Student: The target is bacterial D-ribose pyranase: MLKHIDPILSPELLYALRAMGHRHDIAIVDANFPCDGGDDRLIRLDGVDGPRALEAIIGVFPLEEQEPHVAWRMIAENDPAKILPVFKDYASVLEKSEGKPIELTAVEPDNFKDRVRAAHTVVVTGERRFYGGVILRKGVIAPE

The starting nanobody, numbered sequentially, is: EVQLVESGGGLVQAGGSLRLSCVASGIVFGIVAAAWYRQPPGNERDWVATINSRRSEYADSVKGRFTVSRDNAKNTLYLQMNSLEPEDTATYYCWDVTSDIWGQGTLVTVSS

Here is the predicted structure of the unmutated complex.
Amino acid sequence: MLKHIDPILSPELLYALRAMGHRHDIAIVDANFPCDGGDDRLIRLDGVDGPRALEAIIGVFPLEEQEPHVAWRMIAENDPAKILPVFKDYASVLEKSEGKPIELTAVEPDNFKDRVRAAHTVVVTGERRFYGGVILRKGVIAPE
Amino acid sequence: EVQLVESGGGLVQAGGSLRLSCVASGIVFGIVAAAWYRQPPGNERDWVATINSRRSEYADSVKGRFTVSRDNAKNTLYLQMNSLEPEDTATYYCWDVTSDIWGQGTLVTVSS
């Protein structure tokens, strides 16, 4: 374990988070999410739900601030206005971390899958709720 | 503003090769993550290949025949297509994931 590092951040996940650069994306996906076989960028946190994984990740991961969209979720049930409990949980984790509300940009499930395919890192969780994915864009840590 | 322009499409015989280009303008940090899609006539758009900072990935139907690459000095994404088959006939689109911008498409026709 490391000081100030959430214990669910495995050596593999810490390596991936550190290797990510500015404007690289990380996807956190639910247990039912279709991940293609042979995808070696998958990191598994099977015993951890989505909000818990997000909490651990965002504790060390600088969210992008220079772009209009920095976090994405799926549209549920063909209704972009529908807000599921899992979306509220993700929004709550991000607001607590960032000190302000962070918009979860709703995109079609096929577009979300395409964005997961393009992401630098994919974290597969034990989140059981439908549409339980979130994508984040990495920002920068400004020098002091 | 970001703009993407595809080129290199055309008519080719089965078994032939083409190289598609997608030139990006208005990109400050180069192409970070991008993809090629294709839309066969009268059909839905299909994923072809994706490239990011770590690796390239391919649809099963094109593995071993197609290669995606990029040249960030020229802000250009490439798709090298070898051993072309009639089912590869489609309009090919590039997508820059970071900017969420699509190109206009370039038509590839593979004749038997």

Tutor: All structures and mutation effects here are inferred from computer predictions, not measured.

Student: What do F29L and V97T do to the binder?

Tutor: This variant ranks lower than the start. Phe29 originally rests against target Arg23, and Val97 against target Ala118. Losing the ring or adding a hydroxyl may weaken that packing, but the variant has no reliable pose to inspect.

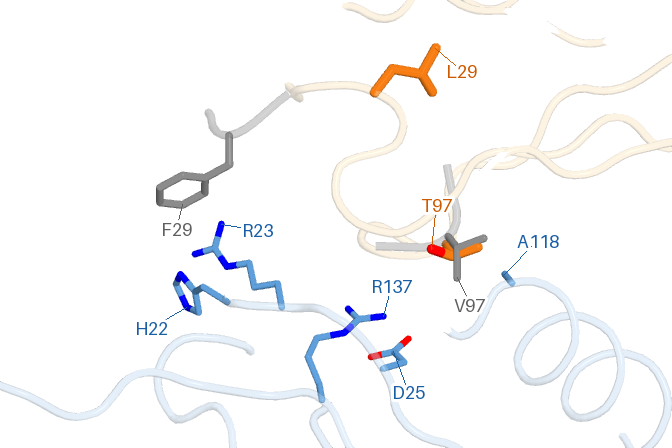
V97T and F29L near target Arg23 and Ala118, with old side chains gray, new ones orange and target residues blue. Here and below, any dashes link polar atoms that lie close in one sampled model; the text goes by what most predictions agree on, which may be fewer bonds.

Student: What about F29Y, N52S, R55K and V97I?

Tutor: They underperform in silico, and the binder's placement is uncertain. Serine may be too short for Asn52's hydrogen bond to the target's Ala119 backbone, and lysine may not reproduce Arg55's salt bridges to target Asp39 and Asp40. No single mutation can be blamed.

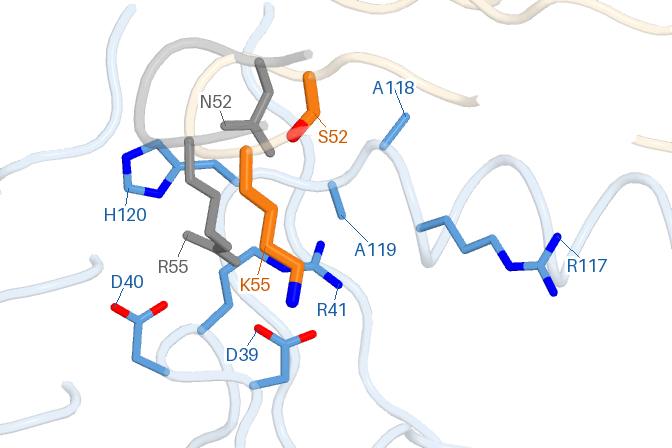
R55K and N52S near target Asp39, Asp40 and Ala119.

Student: And A33V with S53T?

Tutor: A weaker binder is expected. Ala33 sits against target Ala118, while Ser53 grazes target His24 and His120. Branched side chains might crowd these spots, though no dependable structure shows it.

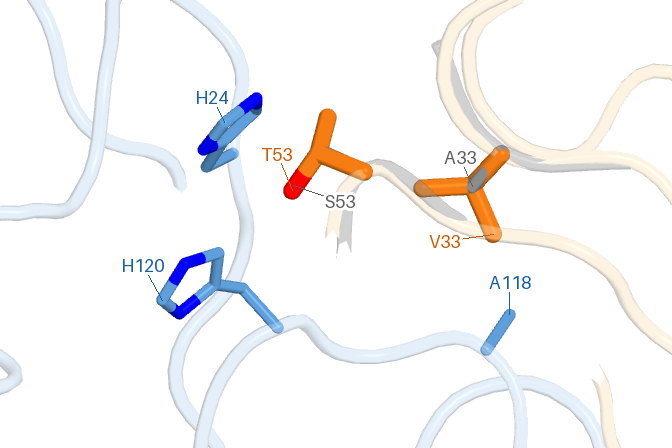
S53T and A33V laid onto the earlier design's pose, near target His24, Ala118 and His120.

Student: How does T98D fare alone?

Tutor: It ranks lower, without a settled pose. Thr98 hydrogen-bonds to target Arg137 through its backbone, which aspartate also has, so that contact doesn't explain the drop.

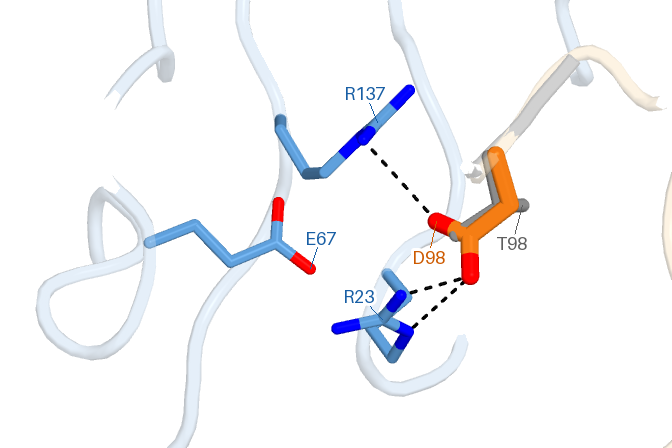
T98D near target Arg23, Glu67 and Arg137.

Student: Suppose T98D comes with S53E, R54F and D100L?

Tutor: That variant underperforms in silico too, and cannot be placed reliably. Arg54 lies against target Arg41 and His120 and hydrogen-bonds to the latter's backbone, while Asp100 pairs with target Arg115. Nonpolar side chains cannot supply those polar links, which may contribute.

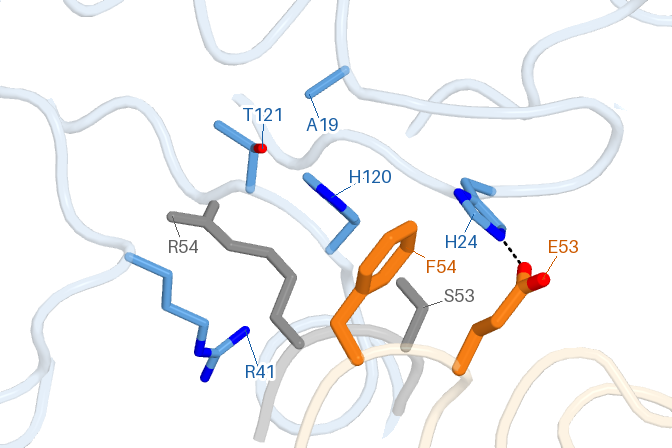
R54F and S53E near target His24, Arg41 and His120.

Student: What happens with R54N and T98P?

Tutor: Predicted binding weakens. Asparagine lacks Arg54's reach, and proline could distort the CDR3 backbone that meets target Arg137. With the pose unresolved, both ideas are conjecture.

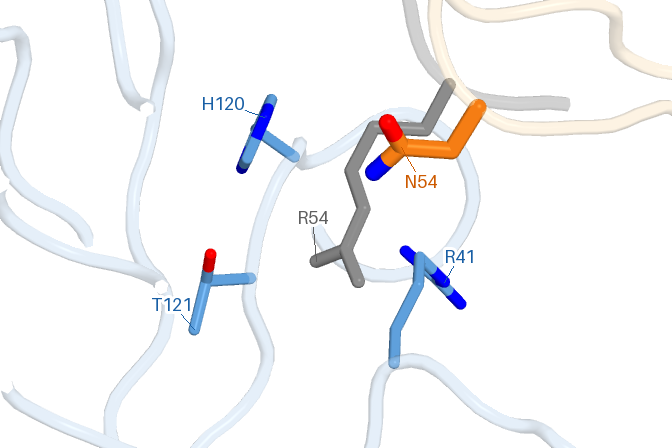
R54N near target Arg41 and His120.

Student: And N52V with S53N?

Tutor: The pair ranks lower, so the start remains the working design. No trustworthy pose emerges, but valine's side chain cannot replace Asn52's hydrogen bond to target Ala119. Ser53 has little contact to lose.

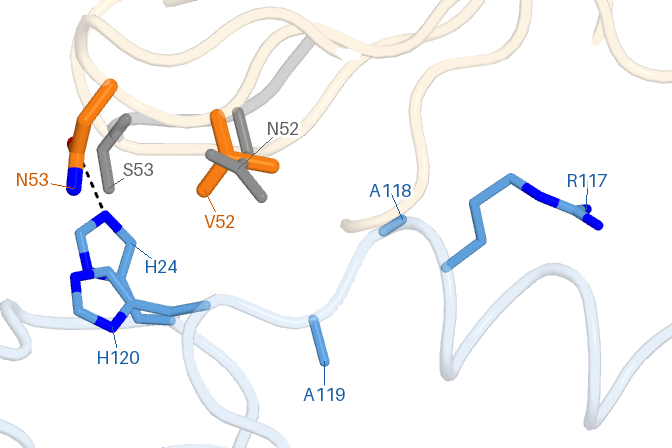
N52V and S53N near target His24, Ala119 and His120.

Student: What about V32I and S53E?

Tutor: This variant outperforms the start in silico and becomes the working design. Glu53 hydrogen-bonds to target His24, which serine only grazed, and Asn52 gains a bond to the target's Ala118 backbone. Ile32 brushes target His22 as well as Arg23 and His24. The new bonds plausibly help, though neither mutation is isolated.

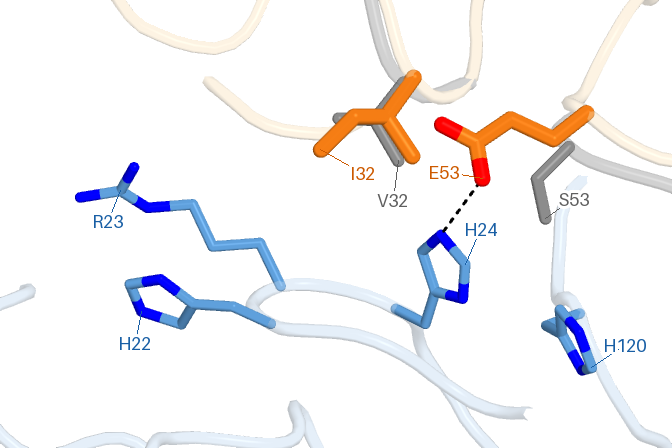
V32I and S53E near target His22, Arg23 and His24.

Student: What does R55H do on top of that?

Tutor: It is expected to give a far stronger binder, and it is carried forward. In the working design, Arg55 no longer has its original salt bridges and lies against target Arg41, positive beside positive. Histidine, usually neutral, keeps the packing and hydrogen-bonds to that arginine, probably trading repulsion for attraction. Ile32 also settles against target Arg23, and Arg54 gains a hydrogen bond to target His120.

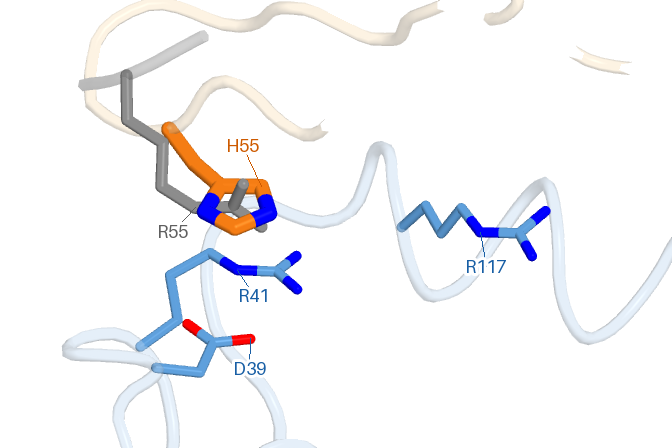
R55H near target Asp39, Arg41 and Arg117.

Student: How about R54L and D100I?

Tutor: They rank far lower, with no convincing pose. Arg54 now hydrogen-bonds to the target's His120 and Asp40 backbone, and Asp100 forms a salt bridge with target Arg115. Hydrocarbon side chains probably suit those polar partners poorly.

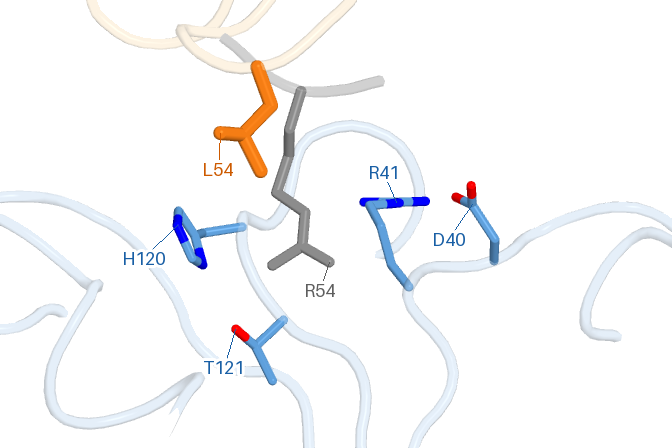
R54L near target Asp40, Arg41 and His120.

Student: And T50R by itself?

Tutor: It underperforms badly in silico. Thr50 nestles against target Arg117 and Ala118. The new arrangement is uncertain, but arginine likely brings too much bulk, along with an unwelcome positive charge.

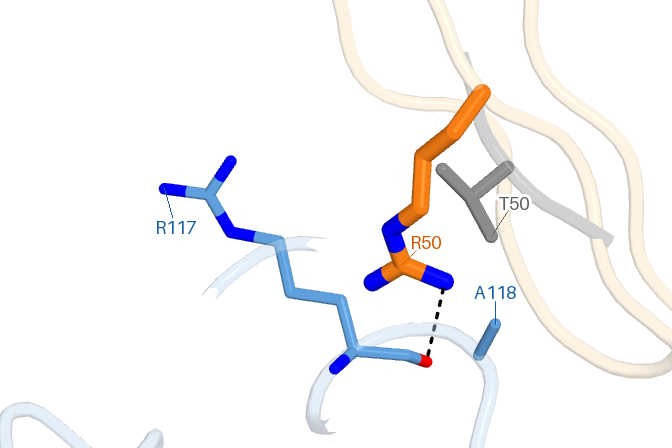
T50R near target Arg117 and Ala118.

Student: What comes of F29G, N52T, W95E and V97P?

Tutor: Much weaker binding is expected, and the pose is unclear. The mutations alter Asn52, which bonds to the target backbone at Ala118 and Ala119, along with residues that lean on target Arg23, Asp114, Arg115 and Ala118. Any of these changes could matter.

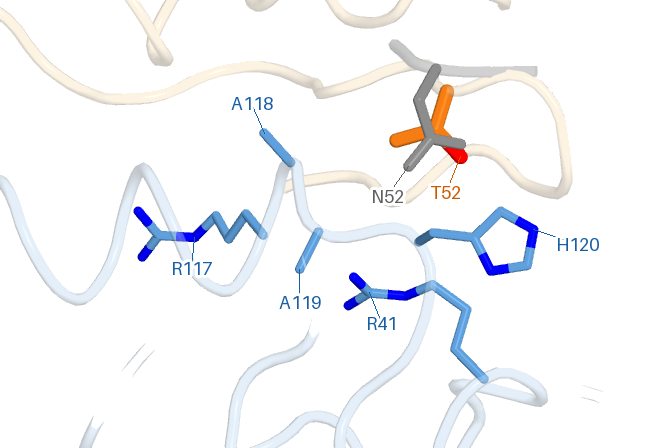
N52T near target Ala118 and Ala119.

Student: And F29W, T50D, H55Q and T98D?

Tutor: This set ranks far below the working design and lacks a credible pose. It replaces His55, the partner of target Arg41, puts a charge at Thr50's packing site, and changes Phe29 and Thr98, both against target Arg23. T98D was unfavorable alone, but its share here is unknown.

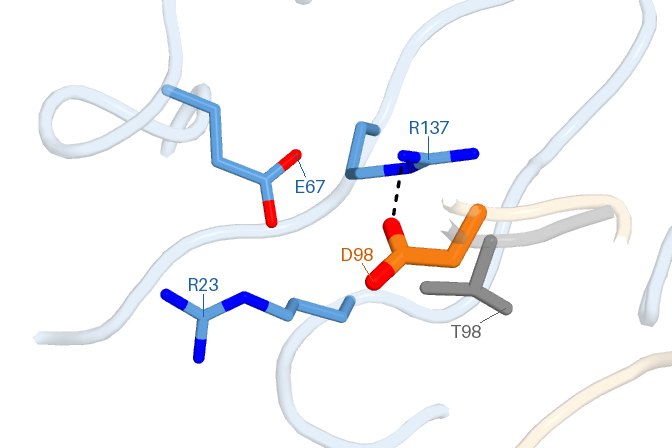
T98D beside target Arg23 and Arg137.

Student: What about V28T, F29P, W95N and S99D?

Tutor: The variant ranks higher and becomes the working design. Asp99 forms a salt bridge with target Arg23, whereas serine had no lasting contact. Residue 28 stays off the interface, and Pro29 and Asn95 give up the aromatic packing on target Arg23, Asp114 and Arg115. Glu53's bond to target His24 and Thr98's packing on target Arg23 also disappear. The new charge pair may outweigh these losses, but it is never tested alone.

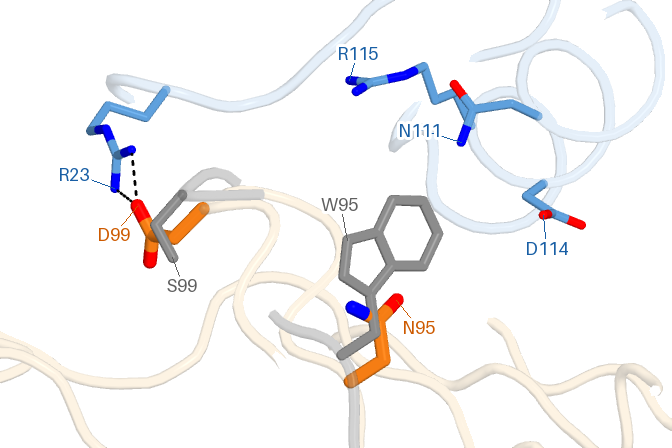
W95N and S99D near target Arg23, Asp114 and Arg115.

Student: How do I32L and R54Q compare?

Tutor: They underperform in silico. Leu32 touches target His24 as well as Arg23, and Glu53 regains its bond to that histidine. Gln54, however, only rests on target His120, losing arginine's hydrogen bonds there and its packing on target Arg41. Those losses seem to exceed the gains.

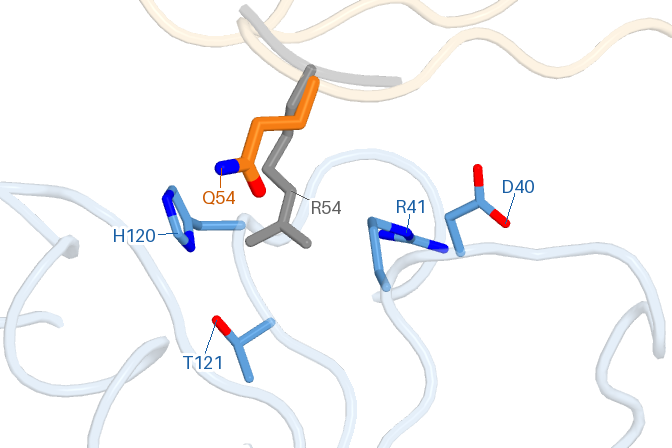
R54Q near target Arg41 and His120.

Student: And E53N with E57Q?

Tutor: The expectation is a weaker binder. Residue 53 just skims target His24 and His120 either way. Gln57 replaces a like-charge approach to target Asp39 with a hydrogen bond, but forfeits salt bridges to target Arg41 and Arg117. The negative charge at 57 appears worth its cost.

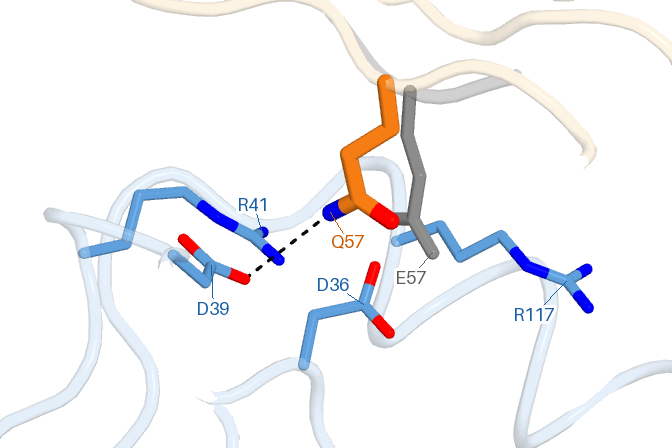
E57Q near target Asp39, Arg41 and Arg117.

Student: What do I32Q, E53I, R54G and E57I do?

Tutor: They rank far lower. Gln32 and Gly54 lose steady contact, Ile53 only grazes target His24, and Ile57 rests on target Arg117 without salt bridges. The binder shifts, gaining contacts such as Trp47 against target Asp36, while Ala33 and Val97 leave target Ala118 and Asn52 loses its bond to target Ala119. Removing CDR2's polar anchors may let it slide.

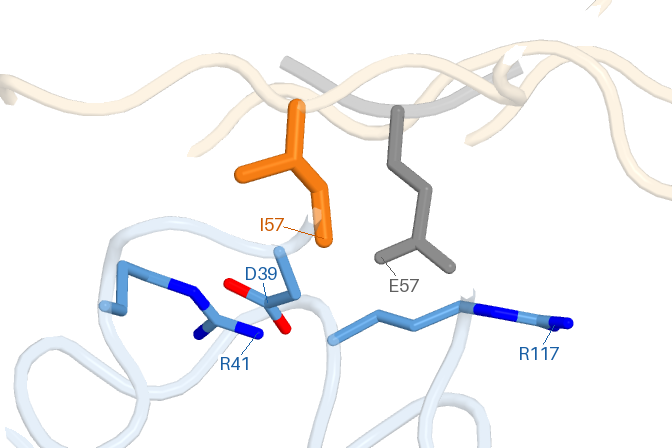
E57I near target Asp39, Arg41 and Arg117.

Student: Which design is best overall?

Tutor: The one carrying V28T, F29P, V32I, S53E, R55H, W95N and S99D. It ranks far above the start and has a confidently predicted interface: EVQLVESGGGLVQAGGSLRLSCVASGITPGIIAAAWYRQPPGNERDWVATINERHSEYADSVKGRFTVSRDNAKNTLYLQMNSLEPEDTATYYCNDVTDDIWGQGTLVTVSS

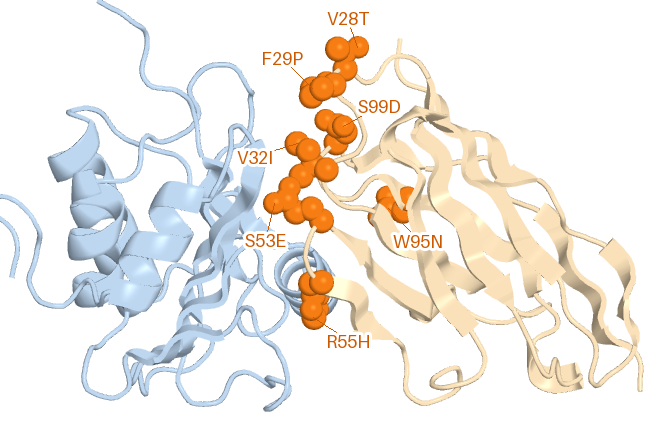
The final complex, with the target pale blue, the binder pale orange and side chains that differ from the start as orange spheres.

Student: So what does this target want from a binder?

Tutor: The predictions favor acidic or hydrogen-bonding partners for the target's arginines: binder Glu57 for Arg41 and Arg117, His55 for Arg41, Asp99 for Arg23, and the Thr98 backbone for Arg137. They also favor keeping Asn52 to bond with the target backbone, and the long, polar Arg54 to reach target His120.

Compact Ala33, Thr50 and Val97 surround target Ala118, and Ile32 lies against target Arg23. From the framework, aromatic Tyr37 and Trp47 meet target Asp114 and Arg117, whereas the rings at binder positions 29 and 95 appear dispensable in this design.

Single mutations argue against arginine at binder position 50 or 55 and aspartate at 98. Combined mutations suggest, less firmly, that the polar side chains of Asn52, Arg54 and Glu57 are best left in place.